# A nanobody against an EthD family reductase, swap by swap

The target was an EthD family reductase from the Terrabacteria group.

Target sequence: MVKSIVVLKRRDGMSHQEFIEHWRHNHAPLVLGLPGVKRYVQNCPVEIPGKEPPYDGVAEVWFDSLEALRTAVTSPQWEVVLGDEKNFMGPTTKESVAVTVEEWEVPVQAVS

Starting nanobody, numbered sequentially along the chain: QVQLQESGGGSVQAGGSLRLSCVASGSIIRDHIIDWYRQAPGKQRELVAGILPLGFTEYGDFVKGRFTISRDNAKNTVYLQMDSLKPEDTAVYYCAAIVPSLDSDPKTYWGHGTQVTVSS

Co-folded model of the target and the binder:
Amino acid sequence: MVKSIVVLKRRDGMSHQEFIEHWRHNHAPLVLGLPGVKRYVQNCPVEIPGKEPPYDGVAEVWFDSLEALRTAVTSPQWEVVLGDEKNFMGPTTKESVAVTVEEWEVPVQAVS
Amino acid sequence: QVQLQESGGGSVQAGGSLRLSCVASGSIIRDHIIDWYRQAPGKQRELVAGILPLGFTEYGDFVKGRFTISRDNAKNTVYLQMDSLKPEDTAVYYCAAIVPSLDSDPKTYWGHGTQVTVSS
Repeated sequence: MVKSIVVLKRRDGMSHQEFIEHWRHNHAPLVLGLPGVKRYVQNCPVEIPGKEPPYDGVAEVWFDSLEALRTAVTSPQWEVVLGDEKNFMGPTTKESVAVTVEEWEVPVQAVS
Repeated sequence: QVQLQESGGGSVQAGGSLRLSCVASGSIIRDHIIDWYRQAPGKQRELVAGILPLGFTEYGDFVKGRFTISRDNAKNTVYLQMDSLKPEDTAVYYCAAIVPSLDSDPKTYWGHGTQVTVSS
């Protein structure tokens, strides 16, 4: 199983709240339409006192394999997803962080 | 219309290096699969390297760690760094973009090719 991680920045002229509303309600169904998506998680920054987050969100998308990812990014739905990105994402969003990774979970000992 | 332009080909002696560039219009480089293929006279076109959106790369078996594909989204460019070149690497090298279509199979767009010649 593989995961793609994308750090998102909103487009110019959009508030963070407007970005979140579009991302959660308009964009999410489009991502779920990609063939082979096994899980999709949208992460919203938490507020840190005295610091403004350098990003607006982090997306995580899981696929069974790299071949499944290749199928998704060559599908017609990929163009639908890309077409919506300009409605809420800045032009450099994917240039900052867009990676595909394999998870290695380190077990945590149970606390009794 | 998708347009791709290769550059950086030329002649080099065995053991030398070349860096190929592929430039495309718009967001093609960022958002789509970009492959490098090569074709020697009388041979079939074969995959050299590919780079996917979201940061994954693939290589043909004959590369054996000698070539590196990379992407610079700000310059709309994909590079193929070719090191330890052999006479067997002599071919025309093509950049290709695989672009999905809303109502048909994905289309592959090809550049015009750049010649790489490696002398012994």

All structures and binding effects described here were computed, not measured.

## The loops along the target's helices

The first round made the swap p.Pro53Val in the binder's CDR2, and predicted affinity fell. Valine met the same target residues as proline, Val73 and Trp78, so the contacts don't explain the drop. Proline's rigid ring may have helped shape the loop. The starting design remained the template.

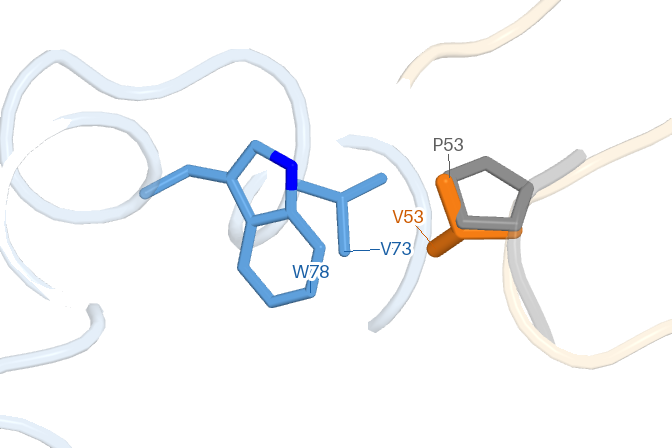
Position 53 with p.Pro53Val beside target Val73 and Trp78, with the old side chain gray, the new one orange and target residues blue. Dashes in these pictures mark polar contacts in a single prediction; a bond that most other predictions lack is treated as absent in the text.

Next came p.Ile98Glu in CDR3, which left predicted affinity about level and was not kept. Isoleucine had only grazed target Arg70 and Thr74, while glutamate formed a salt bridge with Arg70. That arginine already paired with the binder's Asp35 and Glu58, so another acid may have had little to add.

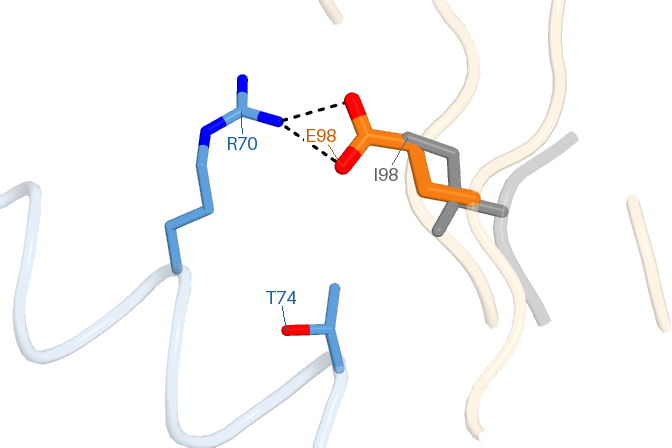
The p.Ile98Glu swap near target Arg70 and Thr74.

Round three combined p.His32Asn in CDR1 with p.Leu102Met in CDR3. The pair underperformed in silico and was dropped. His32 had hydrogen-bonded to target Glu79, which the shorter asparagine hardly reached. Methionine settled against target Pro76, where leucine had only brushed Pro76, Glu79 and Val80. The lost bond is a plausible cause, though the swaps were not separated.

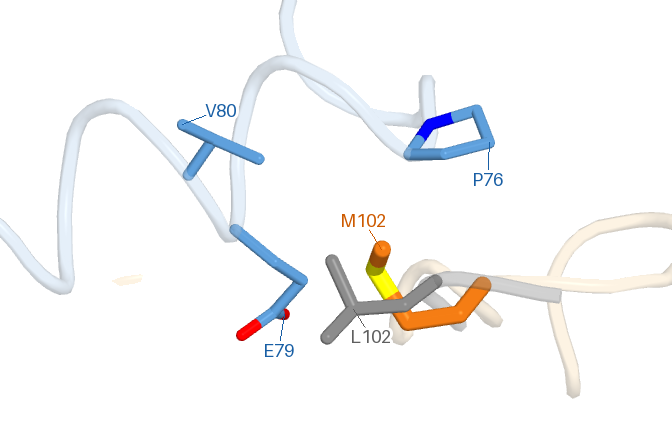
The p.Leu102Met swap with target Pro76, Glu79 and Val80.

## CDR2 and the target's strands

Together, p.Leu54Phe in CDR2 and p.Val99Ser in CDR3 were predicted to weaken binding, so the template stood. Phenylalanine kept leucine's contact with target Ser4 and backbone bonding to Thr100. It also reached the target's Val6, Leu69, Trp78 and Ala98 and bonded to the backbone of its Val99. Binder position 99 only skimmed target Glu79 with either side chain. The richer contacts don't account for the result, and neither swap can be blamed alone.

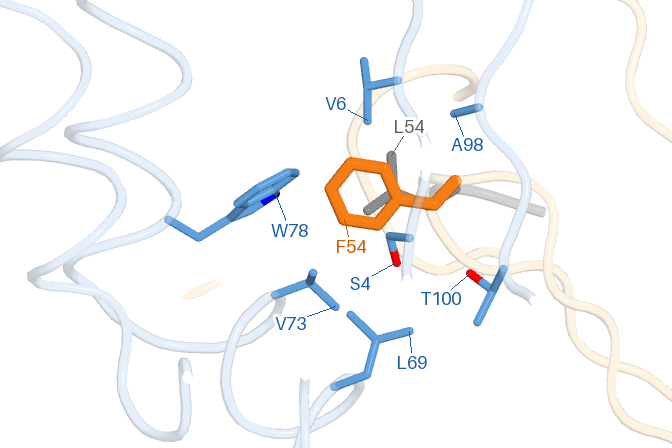
The p.Leu54Phe swap among target Ser4, Val6, Leu69, Val73, Trp78, Ala98 and Thr100.

With p.Thr57Ile, also in CDR2, the design ranked higher and became the template. Neither residue held a steady contact with the target, so any benefit was probably indirect, perhaps through the loop's shape.

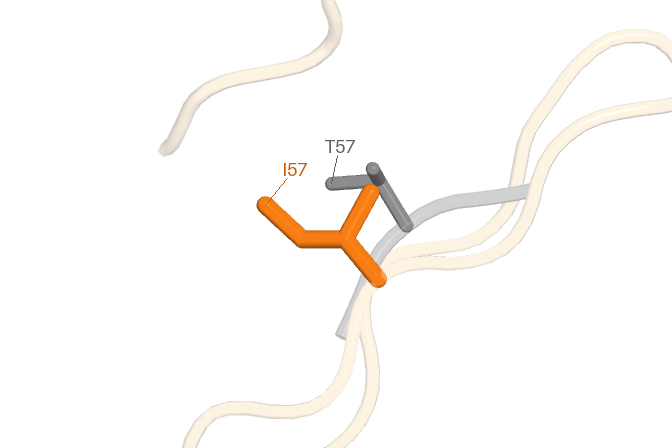
The p.Thr57Ile swap, with no target residue near enough to draw.

Round six paired p.His32Tyr with p.Leu54Trp. Predicted affinity rose, and both were carried forward. Tyrosine preserved the hydrogen bond to target Glu79 while laying its ring against Trp78, Glu79 and Leu82. Leu54 had touched target Ser4 and Trp78, with a backbone bond to Ser4. Tryptophan instead reached a hydrophobic pocket lined by the target's Val6, Leu34, Val61, Phe63, Leu69 and Trp78. Binder Leu102 also came to rest on target Glu79. Both rings plausibly buried more nonpolar surface, but this round could not divide the credit.

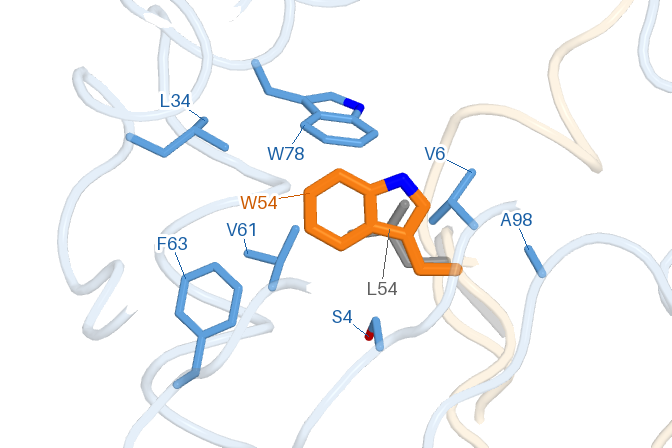
The p.Leu54Trp swap amid target Ser4, Val6, Leu34, Val61, Phe63, Trp78 and Ala98.

## Around target Trp78

The CDR1 combination of p.Asp31His and p.Tyr32His ranked lower and was set aside. His31 kept aspartate's backbone bond to target Trp78 and its contact with Leu82, while removing a negative charge near Glu85. His32, however, lost tyrosine's hydrogen bond and only brushed target Trp78, Glu79 and Leu82. That looser fit may have contributed, although the two swaps were confounded.

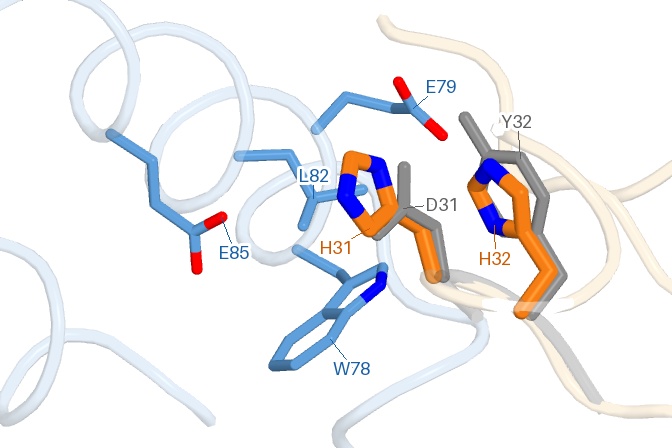
The p.Asp31His and p.Tyr32His swaps facing target Trp78, Glu79, Leu82 and Glu85.

On its own, p.Trp54Phe was expected to reduce affinity, and tryptophan stayed. Phenylalanine still touched target Val6, Leu69 and Trp78, and added Ser4, Ala98 and a backbone bond to Thr100. It no longer reached Leu34, Val61 or Phe63, which suggests that filling this part of the pocket mattered more.

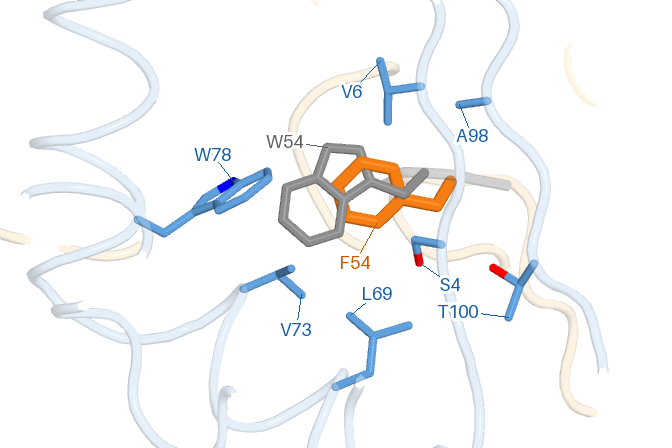
The p.Trp54Phe swap with target Ser4, Val6, Leu69, Val73, Trp78, Ala98 and Thr100.

In CDR3, p.Pro106Asn underperformed the template in silico and was discarded. Proline had rested on target Thr74, which asparagine scarcely touched, and binder Leu102 lost its contact with target Glu79. A new salt bridge between binder Arg30 and target Glu95 apparently did not compensate. Proline may have been steadying CDR3.

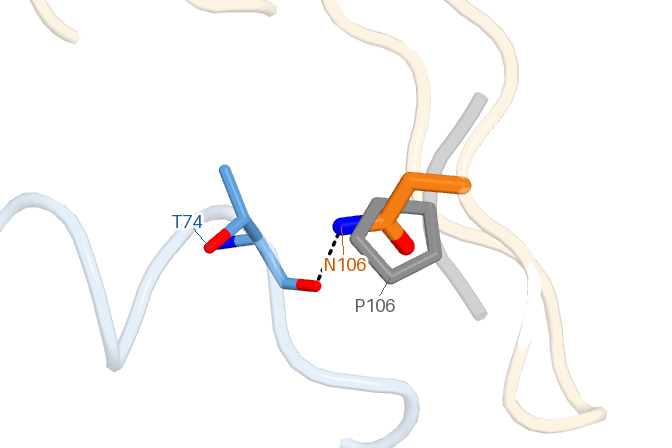
The p.Pro106Asn swap next to target Thr74.

Round ten tested p.Tyr32Asn alone. Predicted affinity fell sharply, and Tyr32 was retained. Asparagine gave up the hydrogen bond to target Glu79 and the snug fit against Trp78, Glu79 and Leu82, leaving only a glancing touch on Trp78. Read alongside the histidine variant, this suggests the site favors a long aromatic side chain with a polar tip.

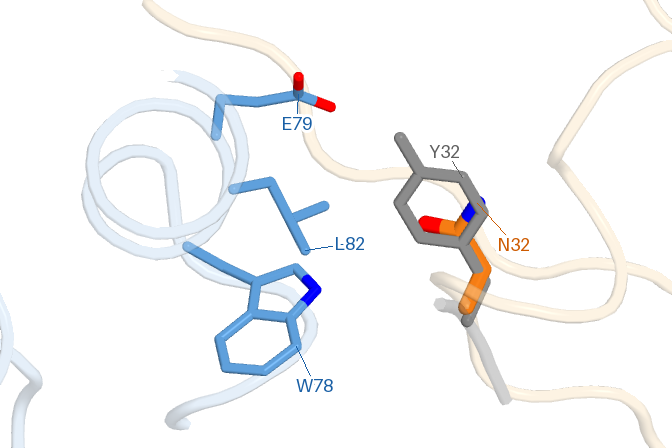
The p.Tyr32Asn swap opposite target Trp78, Glu79 and Leu82.

The CDR3 swap p.Pro100Ser was predicted to strengthen binding and joined the template. Serine maintained proline's contacts with target Thr74, Trp78 and Glu79 and added a hydrogen bond to Glu79. Proline has no donor to offer a carboxylate, so the new bond is a likely source of the gain.

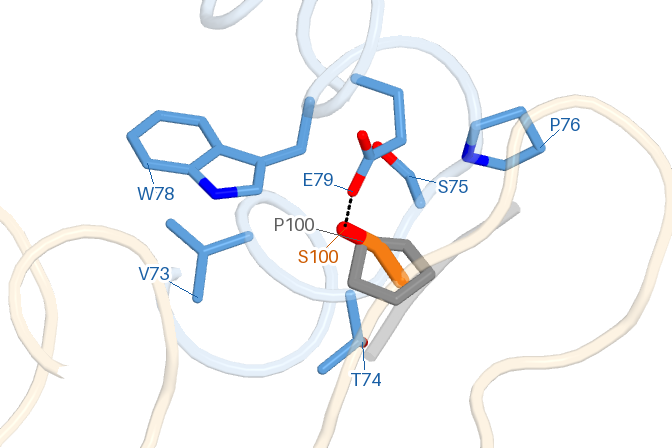
The p.Pro100Ser swap alongside target Val73, Thr74, Ser75, Pro76, Trp78 and Glu79.

## The rim of the interface

After p.Ile57Val, the design ranked about the same, and Ile57 stayed. Both side chains made only marginal contact with target Leu66 and Thr100. Since valine matched isoleucine and threonine had ranked lower, a nonpolar branched residue may be all this position needs.

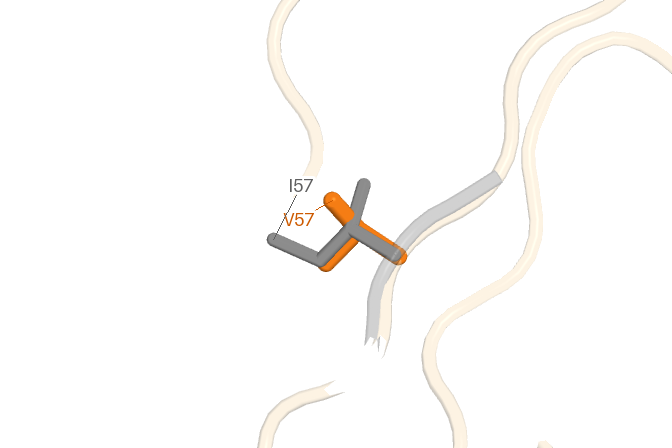
The p.Ile57Val swap, with no target residue within drawing range.

Round thirteen's p.Leu102Ile made no clear difference to predicted affinity and was not adopted. Both isomers leaned on target Glu79, so their shape seemed to matter little here.

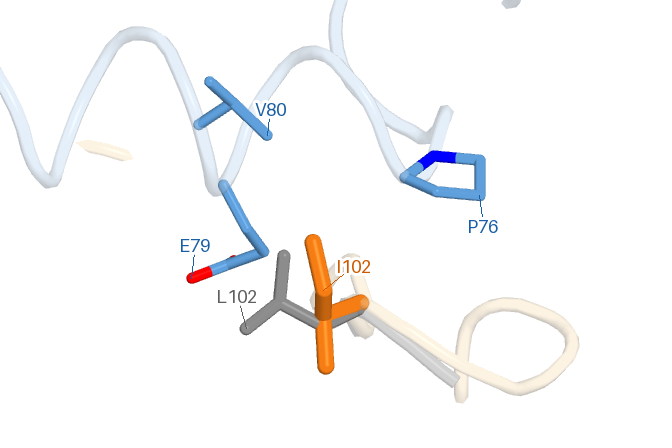
The p.Leu102Ile swap near target Pro76, Glu79 and Val80.

## CDR1, the helices and the pocket

The CDR1 swap p.Ile33Ala was expected to reduce affinity, leaving the template unchanged. Isoleucine had fitted against target Arg70 and Val73, whereas alanine's methyl group hardly reached Arg70. Binder Trp54 picked up a contact with target Leu69, but that apparently did not offset the missing bulk.

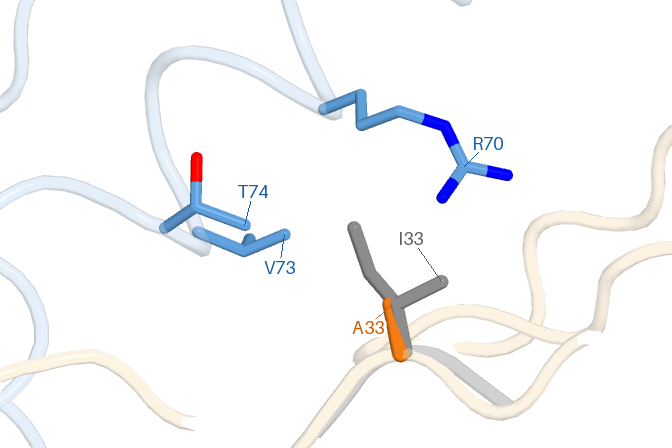
The p.Ile33Ala swap against target Arg70, Val73 and Thr74.

With p.Asp31Leu, predicted affinity fell, so aspartate was kept. Leucine preserved the backbone bond to target Trp78 and the contact with Leu82, and it removed the like-charge pairing with Glu85. The contacts offer no reason for the loss, and what looked like an electrostatic flaw was no easy gain.

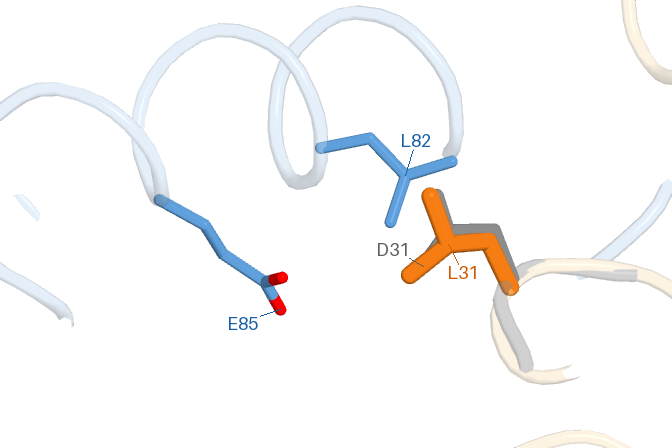
The p.Asp31Leu swap by target Leu82 and Glu85.

Round sixteen joined p.Asp31Tyr to p.Trp54Phe. This variant ranked lower and was not carried forward. Tyr31 kept aspartate's contacts without its charge. Phe54 again missed target Leu34, Val61 and Phe63, though it gained contacts with Leu69 and Val73 and backbone bonds to Val99 and Thr100.

Nearby, binder Gly55 lost its backbone bond to target Thr100, and binder Phe56 left target Lys3 and Ser4, while binder Ile33 gained target Thr74. Phenylalanine at 54 had already underperformed alone, so the effect of Tyr31 remained uncertain.

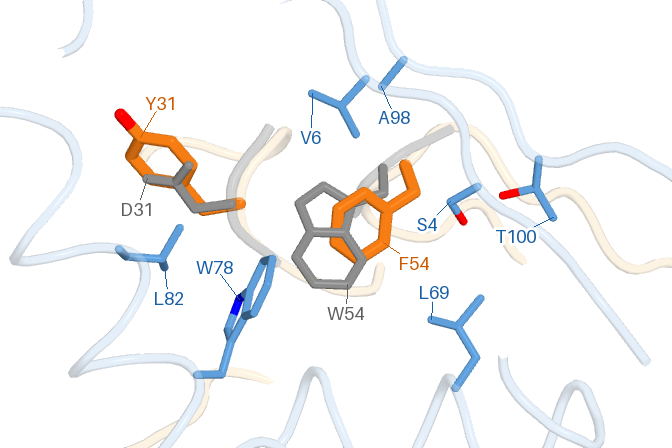
The p.Trp54Phe and p.Asp31Tyr swaps with target Ser4, Val6, Leu69, Trp78, Leu82, Ala98 and Thr100.

Combining p.Asp35Tyr in CDR1 with p.Trp54Thr sent predicted affinity steeply down, and the template held. The variant could not be placed reliably on the target, so its contacts are unknown. Asp35 had formed a salt bridge with target Arg70, and Trp54 had filled the pocket. Neutral tyrosine cannot form that bridge and threonine is much smaller than tryptophan, so either swap or both could be responsible.

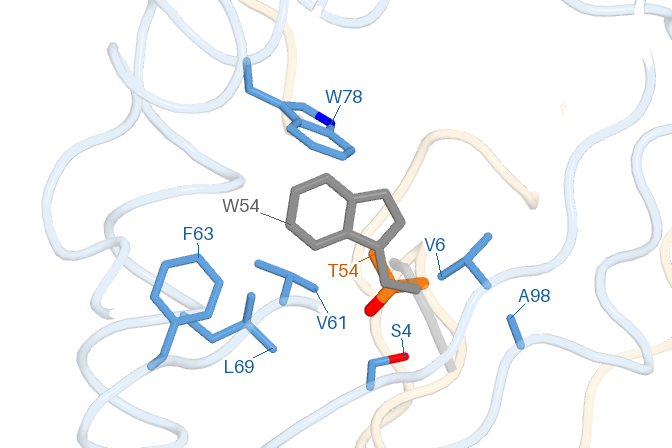
The p.Trp54Thr swap, laid onto the template's pose, with target Ser4, Val6, Val61, Phe63, Leu69, Trp78 and Ala98.

## What this target wants from a binder

The best design carried p.His32Tyr, p.Leu54Trp, p.Thr57Ile and p.Pro100Ser. It ranked far above the starting nanobody, with a confidently modelled interface.

Final sequence: QVQLQESGGGSVQAGGSLRLSCVASGSIIRDYIIDWYRQAPGKQRELVAGILPWGFIEYGDFVKGRFTISRDNAKNTVYLQMDSLKPEDTAVYYCAAIVSSLDSDPKTYWGHGTQVTVSS

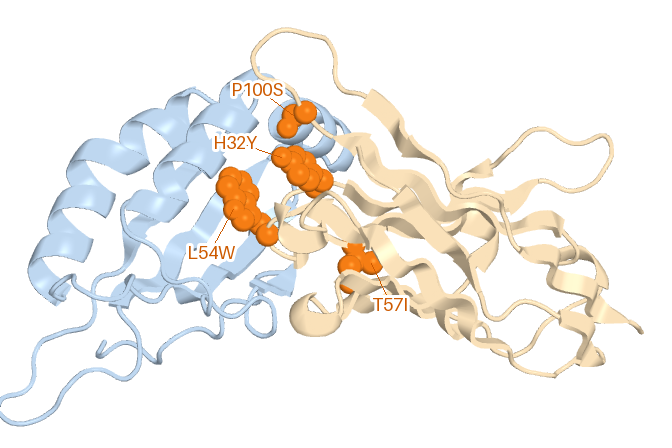
The final complex, with the target pale blue, the binder pale orange and side chains that differ from the start as orange spheres.

The predictions favor two aromatic anchors on the binder. Trp54 reaches the target's hydrophobic pocket as far as Leu34, Val61 and Phe63, while Tyr32 lies against target Trp78 and Leu82 and hydrogen-bonds to Glu79. Serine at binder position 100 gives that glutamate another partner.

Around these anchors, the predictions favor Ile33's bulk against target Arg70 and Val73, prolines at binder positions 53 and 106, Asp31, and isoleucine or valine at 57. Binder Asp35 and Glu58 pair with target Arg70 in the model, though neither was tested alone. Leucine and isoleucine served equally at binder position 102.

The predictions argue against shrinking the binder's side chains at 32, 33 or 54. They also give no reason to add another acid near target Arg70, or to replace binder Asp31 just because it sits near a like charge.